# Shaping a minibinder for ribosome-binding factor A

A phenylalanine stands on one of the target's helices, flanked by isoleucines and a leucine in an oily stripe. Nearby are acidic loop residues and a strand rich in threonine. The target is ribosome-binding factor A from the Bacteroidota/Chlorobiota group, and the binder has 76 residues, with two main helices. All structures and binding effects here are computed, and none has been measured.

Target sequence: MSIRTERVAALLKSDIGGILQMEYQHDAMLTVTTVRVSPDLMQAHVYLSIFSNQDNNTEIFEFIREKTPEIRKKLASRIRHQVRRIPEIHFHLDDTAEYVEKIDALFRKIHDENKDAGDRDQGSEDSGSEDKGSS

Starting binder: SDDNTYEGVTYEEFRERVYALLAELERVLASGRLPSPALYRRLERDTAEIIFLHRQFEPVFKRQHERELRRARGQQ

Structure prediction before any mutation:
């Protein structure tokens, strides 16, 4: 990655983070986790993590996507003297938390199926004799 | 300034491990067979580790957020 793309990515991460915090705040914490800038500096991919107590991350993300032109305009006013051209902005949801929840749920399902099979085996043993004939 | 790292694991590496474990769990369930005891214990351990690591990245990103907020306030 070139020094120029690294510099632009860091600038965008900081300034987009600030714009989101000051002007697009929901009852949630929005964090820019990664910015990747194309080599020609024409496109930027911005990854958002959303920490909300209200299971509305998709709704918050879609709202931010709809506001991309406004966010880019605000970004342009902040950084127009620091870059030759403002890249196109593409927001992506960092959905890692959703996948961690899915992992937990899938393993719980495997656990339950494994336990049910063990319970059937114990039930077969219980139908066996309780006789204590040997001493 | 940091690469969003916890004890030598980068966030990107953590995400790769999340996707790999998810795919493995889906394959086990789709197989229709119970996992062997050894496989079950490994899946249990890996699941717990993923949940633990995810929790460790939350304060990493909270510190980043706080730094960015201070920087934005200083620009006022």
């Amino acid at each position: 990655m070139s020094i120029r793309t690294e510099r632009v990515a860091a600038l965008l991460k900081s300034d987009i983070g600030g714009i989101l915090q000051m002007e697009y705040q929901h009852d949630a914490m929005l964090t820019v986790t990664t910015v990747r800038v194309s080599p020609d500096l024409m496109q930027a991919h911005v990854y958002l993590s959303i920490f909300s107590n209200q299971d509305n991350n998709t709704e918050i993300f879609e709202f931010i996507r709809e506001k991309t032109p406004e966010i880019r305009k605000k970004l342009a006013s902040r950084i127009r003297h620091q870059v030759r051209r403002i890249p196109e902005i593409h927001f992506h949801l960092d959905d890692t938390a959703e996948y961690v929840e899915k992992i937990d749920a899938l393993f719980r399902k495997i656990h339950d199926e494994n336990k049910d099979a063990g319970d059937r085996d114990q039930g077969s043993e219980d139908s066996g004799s309780e006789d204590k004939g040997s001493s | 300034s940091d690469d969003n790292t916890y004890e030598g694991v980068t966030y990107e590496e953590f995400r790769e491990r999340v996707y790999a474990l998810l795919a493995e769990l889906e394959r086990v369930l789709a197989s229709g067979r119970l996992p062997s005891p050894a496989l079950y214990r490994r899946l249990e351990r890996d699941t717990a580790e993923i949940i633990f690591l995810h929790r460790q990245f939350e304060p990493v990103f909270k510190r980043q957020h706080e730094r960015e907020l201070r920087r934005a306030r200083g620009q006022q």

Each round mutates the parent, meaning the best design so far. Mutations are always in the binder.

## Round 1

Do F14M, R15N and Q75R do anything to binding? Not really: the prediction is neutral, and the parent stays.

On the binder's first helix, M14 only grazes the target's T96, where F14 packed. N15 keeps a hydrogen bond to T96 but cannot replace arginine's salt bridge with the target's D94, so that bridge seems dispensable here. Position 75 loses only a faint contact.

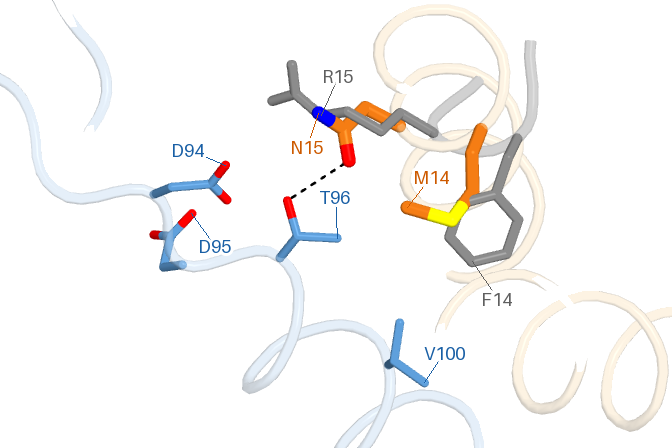
R15N and F14M near the target's D94 and T96, with old side chains gray, new ones orange and target residues blue. Only one of the repeated predictions is pictured each time, with dashes for its possible hydrogen bonds; the text counts only contacts that most of the models share.

## Round 2

Do V18K and H54L give the target a stronger partner? No, a far weaker one is predicted, and both are dropped.

The variant has no reliable binding pose. The binder's V18 nestled against the target's Y99, V100 and I103, while H54, on the second helix, met the target's A97 and V100. Burying lysine's charge in that oily patch is a likely problem, though H54L may contribute.

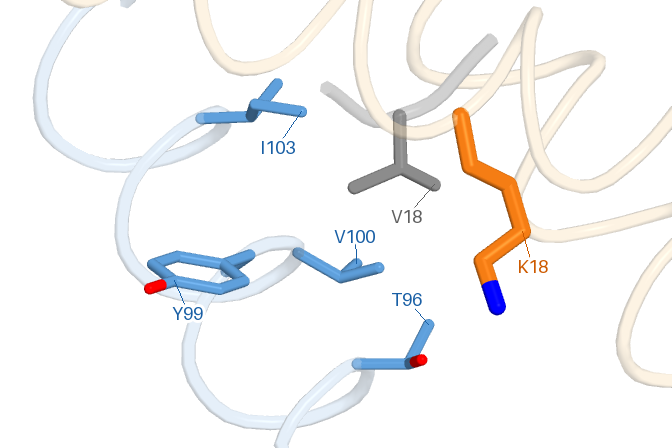
V18K, laid onto the parent's pose, beside the target's Y99, V100 and I103.

## Round 3

What is the impact of I50V and Q75L? Predicted binding strength is essentially unaffected, so the parent stands.

Valine is one carbon shorter than isoleucine but still reaches the target's V100 from the second helix. L75 gives up a glancing touch on the target's R78, and the binder's N4 gains a hydrogen bond to the target's T33 backbone.

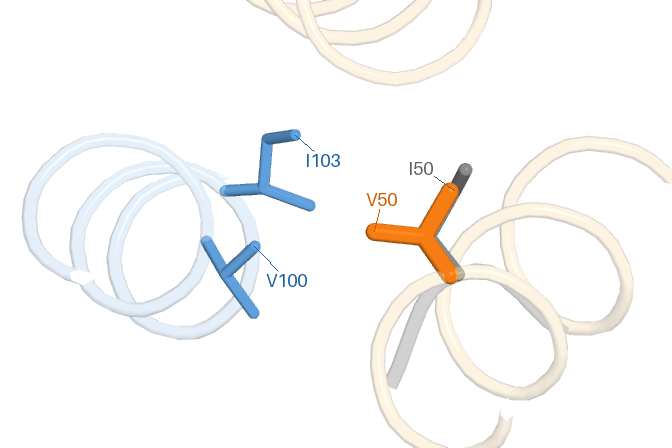
I50V beside the target's V100 and I103.

## Round 4

True or false: do R15Q, I50V and K62F weaken the binder? False; predicted binding barely shifts, and none is kept.

Like asparagine earlier, Q15 hydrogen-bonds to the target's T96 without bridging to D94. V50 again meets the target's V100. F62 lies against the target's M29 just as lysine did, so the ring brings no evident advantage.

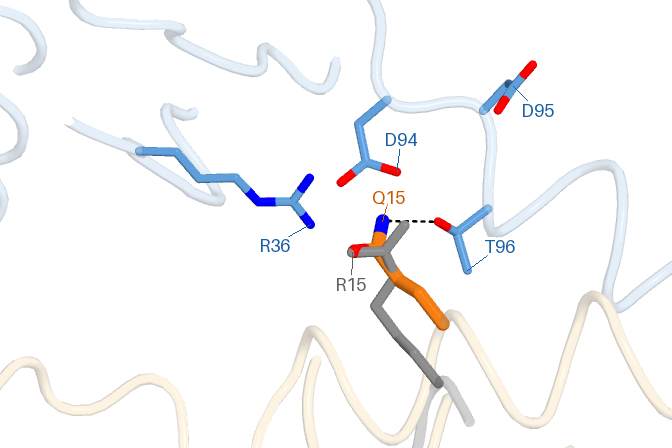
R15Q near the target's R36, D94 and T96.

## Round 5

What is the verdict on L22A, L34P, Q64R and Q75R? Neutral in the prediction, leaving the parent in place.

The binder's A22 still touches the target's Y99 and I103 but no longer K102. In the binder's loop, P34 lets go of the target's E113 and A117. R64 loses glutamine's hydrogen bond to the target's V32 backbone, and R75 has no stable partner. These contacts appear expendable, at least in this combination.

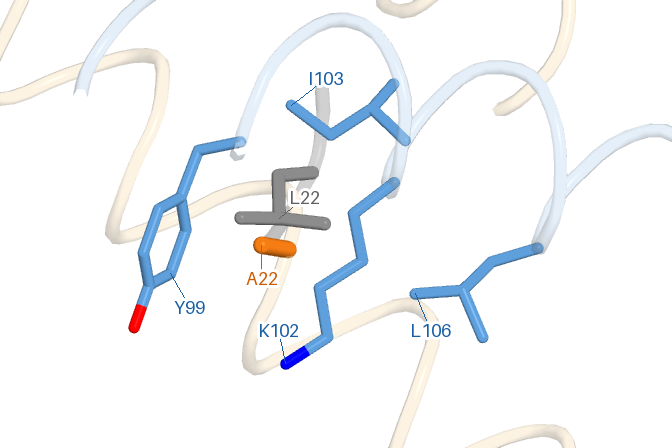
L22A facing the target's Y99, K102 and I103.

## Round 6

Do Y40Q and T47Q affect binding at all? Yes, they weaken it greatly in the prediction and are discarded.

No trustworthy pose emerges. On the second helix, Y40 covered the target's F107, I110, H111 and N114 and hydrogen-bonded to H111, while T47 fitted against the target's I103 and F107. Flexible, polar glutamines probably cover this hydrophobic stripe poorly, although the two effects cannot be separated.

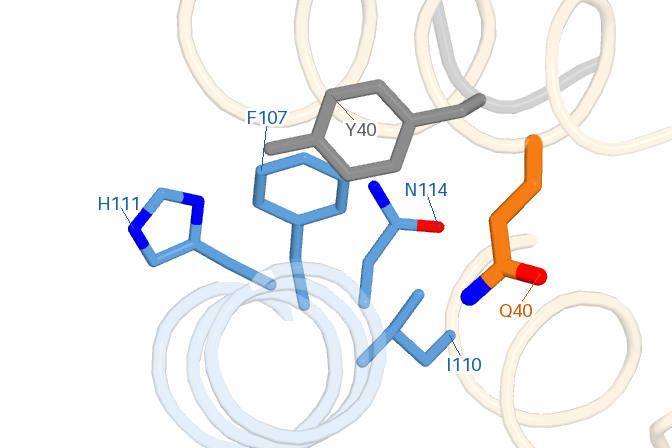
Y40Q, laid onto the parent's pose, with the target's F107, I110, H111 and N114.

## Round 7

Do L29Q, L34V and F61T make a stronger partner? No, the predicted partner is equivalent, and the parent remains.

The binder's Q29 keeps the target's L106 and trades packing on K109 and I110 for a hydrogen bond to E113. V34 shifts to the target's N114, and T61 holds the target's T31 but not T33. The new polar contact may offset some lost packing.

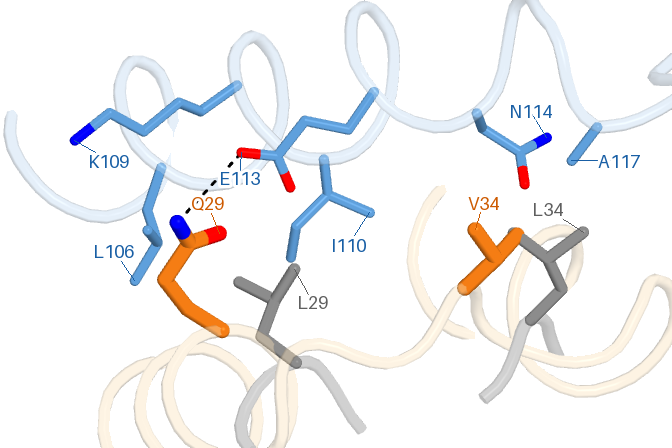
L29Q and L34V near the target's L106, I110, E113 and N114.

## Round 8

How do N4D, Y11W, Q64R and H65R change binding strength? Predicted strength increases, and this variant becomes the parent.

D4, in the binder's opening loop, forms a salt bridge with the target's K13. The larger ring of W11 spreads across the target's T33, D94 and T96, retaining a hydrogen bond to D94. R65 exchanges histidine's hydrogen bond to the target's Q21 for one to T31.

R64 preserves the bond to the target's V32 backbone, but brings positive charge near K13, which D4 may help balance. No single mutation can claim the gain.

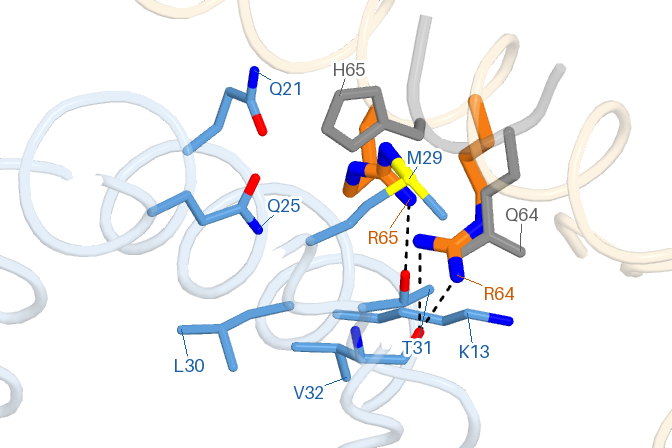
H65R and Q64R near the target's K13, Q21, T31 and V32.

## Round 9

True or false: do W11N and P35H make a weaker binder? True, far weaker by prediction, so neither is kept.

N11 merely brushes the strand and loop that tryptophan covered, and H35 loses proline's contact with the target's I110. The binder's R64 and R65 also lose their hydrogen bonds. Removing the big ring plausibly loosens this whole region, though the loop mutation may share the blame.

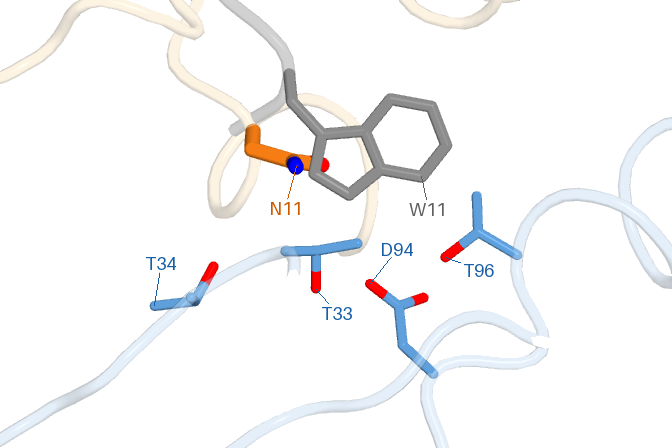
W11N beside the target's T33, T34, D94 and T96.

## Round 10

What is the verdict on V18T, I51H, E68A and R73E? Detrimental to predicted binding; the parent stays.

The binder's T18 touches the target's T96 and Y99 but loses V100 and I103. Threonine has valine's shape with a hydroxyl replacing a methyl, which probably suits this oily spot less well. H51 gains a hydrogen bond to the target's D104, while A68 leaves the target's S14 and G17, and E73 loses a faint touch on M22.

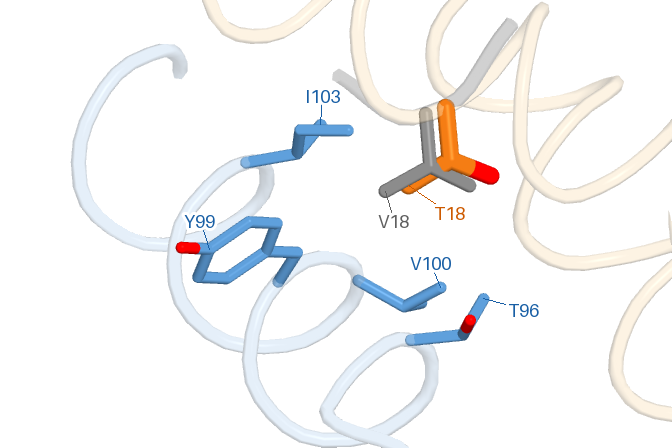
V18T among the target's T96, Y99, V100 and I103.

## Round 11

Do V28A, L34I and E58R do anything to binding? Not really: they are predicted to be neutral and are not carried forward.

The binder's shortened A28 hardly reaches the target's I110, and I34 retains the target's A117 but not E113. R58 rests on the target's F51 as glutamate did, suggesting that charge matters little there.

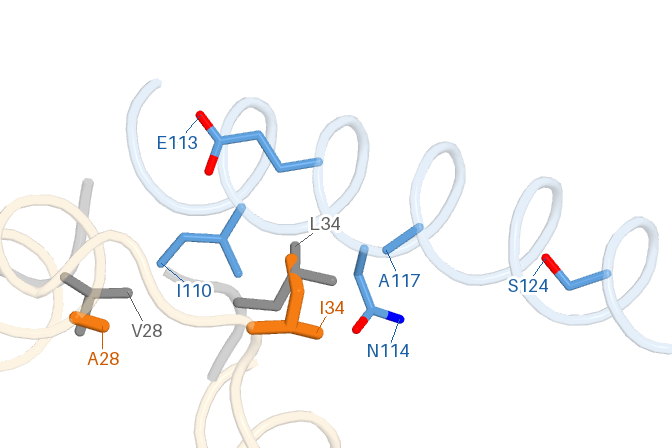
L34I and V28A near the target's I110, E113 and A117.

## Round 12

Do L34F and F61L offer the target a stronger partner? No, a weaker one is predicted, and the parent holds.

The binder's F34 adds contact with the target's N114, whereas L61 keeps the target's T31 but loses T33 and F51. Lost strand coverage is a tempting explanation, yet F61T was tolerated in round 7. The contacts do not settle the cause.

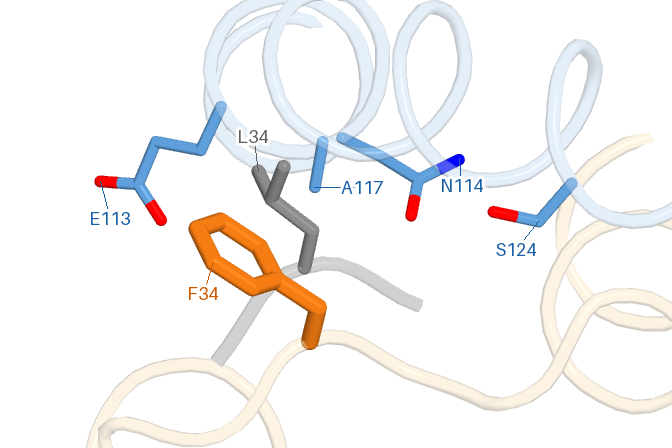
L34F against the target's E113, N114 and A117.

## Round 13

What is the impact of L22A, E58A and V60I? Predicted binding strength rises, and all three enter the new parent.

The binder's A22 again keeps the target's Y99 and I103, A58 leaves the target's F51, and I60 has no steady contact. Elsewhere, the binder's E26 reaches the target's L106, E68 hydrogen-bonds to Q21, and R73 packs against M22.

Smaller side chains may let the helices settle differently, and alanine favors helix formation. But L22A also appeared in a neutral variant, so it cannot be credited alone.

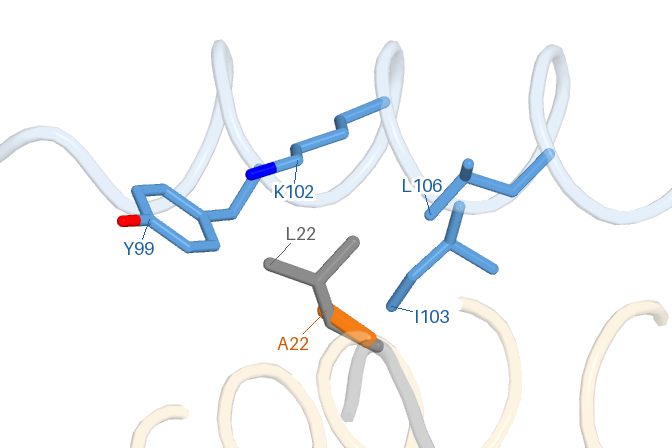
L22A beside the target's Y99, K102, I103 and L106.

## Round 14

True or false: do R15V and F61W weaken the binder? True, and the predicted loss is large, so both are rejected.

V15 still touches the target's T96 but loses the D94 salt bridge. W61 leaves the target's T31 and T33 and only skims S49. The binder's D4 and W11 also lose their holds on the target's K13 and D94.

Earlier variants managed without arginine's bridge, so an oversized ring at 61 or the lack of any polar group at 15 seems a likelier cause.

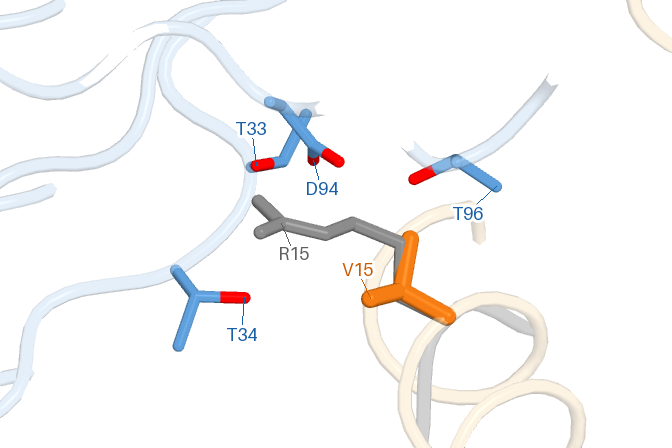
R15V near the target's D94 and T96, with the old binder laid onto the new pose.

## Round 15

What is the verdict on D4V, V28L, Y40T and I51M? Detrimental in the prediction; none is kept.

V4 cannot form the salt bridge with the target's K13. T40 hydrogen-bonds to the target's N114 but abandons F107, I110 and H111. L28 still meets the target's I110, and M51 adds contact with V100. The lost ring and charge pair probably outweigh that addition.

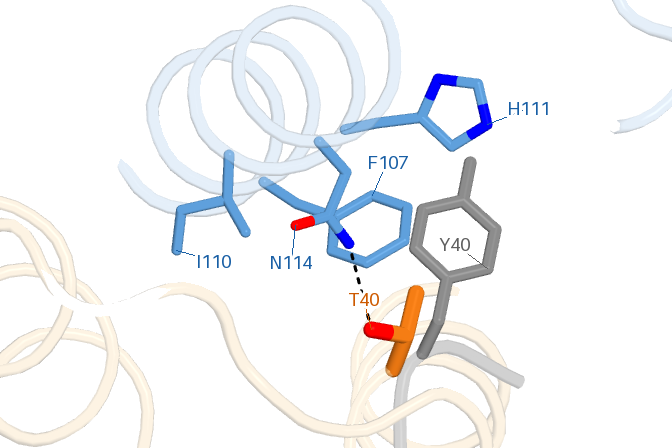
Y40T facing the target's F107, I110, H111 and N114.

## Round 16

Do D4E, L25Y and R65Q alter binding? Yes, they are predicted to weaken it, and the parent stays.

E4 preserves the bridge to the target's K13, and Q65 moves its hydrogen bond from the target's T31 to the L30 backbone. Y25 meets the same target residues as leucine: I103, L106, F107 and I110. However, the binder's E26, V28 and L43 all lose packing on that stripe, hinting that the bulkier ring props the helices away.

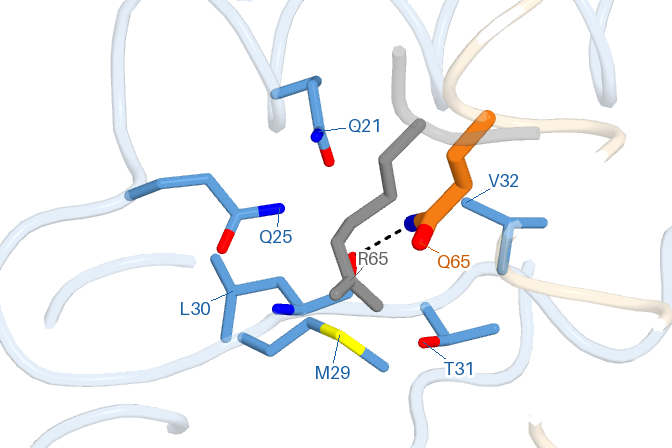
R65Q near the target's Q21, M29, L30 and T31.

## Round 17

Do H54M and P59R give the target a stronger partner? Yes, a stronger one is predicted, and it becomes the parent.

M54 meets the target's A97 and V100 as histidine did, with a flexible, nonpolar chain that may fit them better. R59 has no steady target contact, but removing proline could regularize the second helix. Farther along it, the binder's R71 gains a hydrogen bond to the target's S14. Either mutation could be responsible.

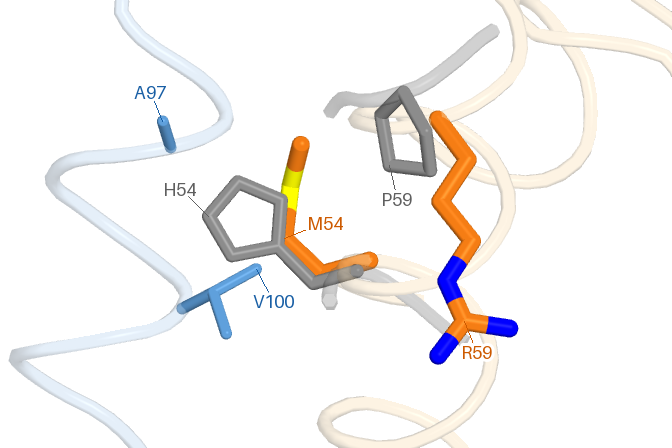
H54M and P59R, shown with the target's A97 and V100.

## Round 18

What impact do A22V and L29R have? Predicted binding is about the same, so the parent is retained.

The binder's V22 regains contact with the target's K102. R29 forms a salt bridge with the target's E113, but leaves L106 and sits near the like-charged K109. With some neighboring packing also lost, gains and costs appear to cancel.

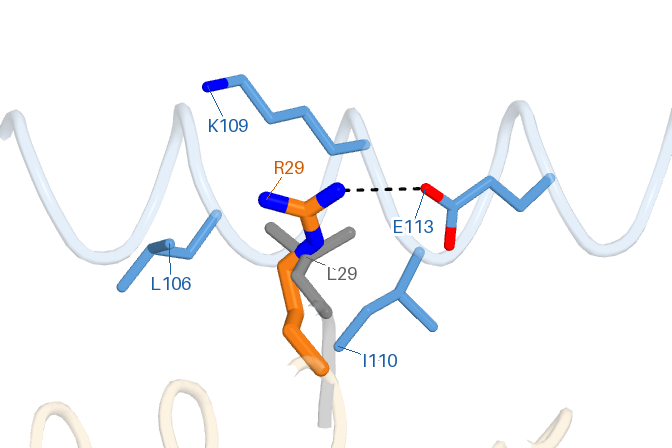
L29R among the target's L106, K109, I110 and E113.

## Round 19

True or false: do F61A and L69V make a weaker binder? True according to the prediction, and both are dropped.

A61 scarcely reaches the target's T31 and loses T33. V69 falls short of the target's Q21 and M22, and the binder's A72 loses M22 as well. Shortening both side chains probably leaves the end of the second helix with too little support.

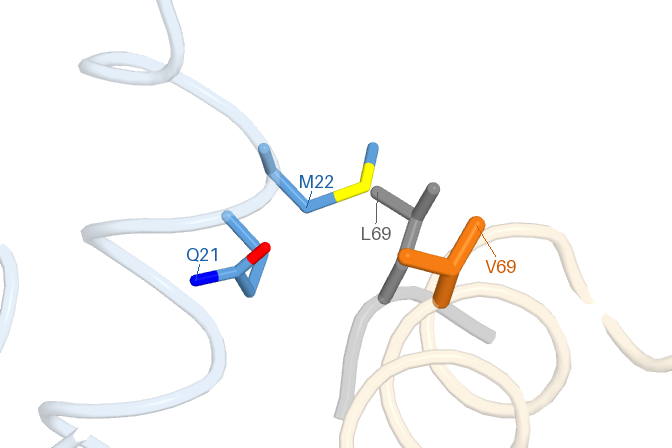
L69V beside the target's Q21 and M22.

## The best design

The round 17 variant is the overall best, with a confidently modelled interface and far stronger predicted binding than the start. It carries N4D, Y11W, L22A, H54M, E58A, P59R, V60I, Q64R and H65R.

Final binder: SDDDTYEGVTWEEFRERVYALAAELERVLASGRLPSPALYRRLERDTAEIIFLMRQFARIFKRRRERELRRARGQQ

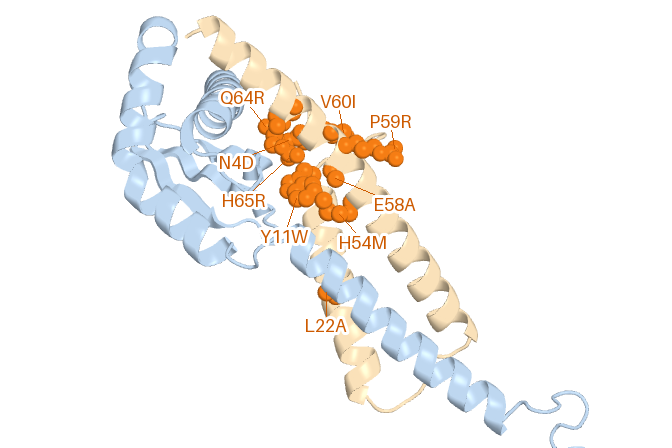
The whole final complex, with the target pale blue, the binder pale orange and side chains that differ from the start as orange spheres.

## What this target wants

The predictions favor close, mostly nonpolar cover for the target's helical stripe of Y99, V100, I103, L106, F107 and I110. The binder supplies it with valine at 18, leucine at 25, tyrosine at 40, compact threonine at 47 and methionine at 54.

Around the target's strand and acidic loop, the favored design has tryptophan at binder position 11, a polar residue at 15 and phenylalanine at 61. Aspartate at 4 pairs with the target's K13, arginine at 64 bonds to the V32 backbone, and leucine at 69 covers Q21 and M22. Binder positions 22, 29, 34, 50 and 75 appear more forgiving.

The predictions argue against charge or polarity at binder position 18, removing the rings at 11 or 40, extra bulk at 25, and tryptophan or alanine at 61. Because every round combines mutations, these single-position preferences remain inferences.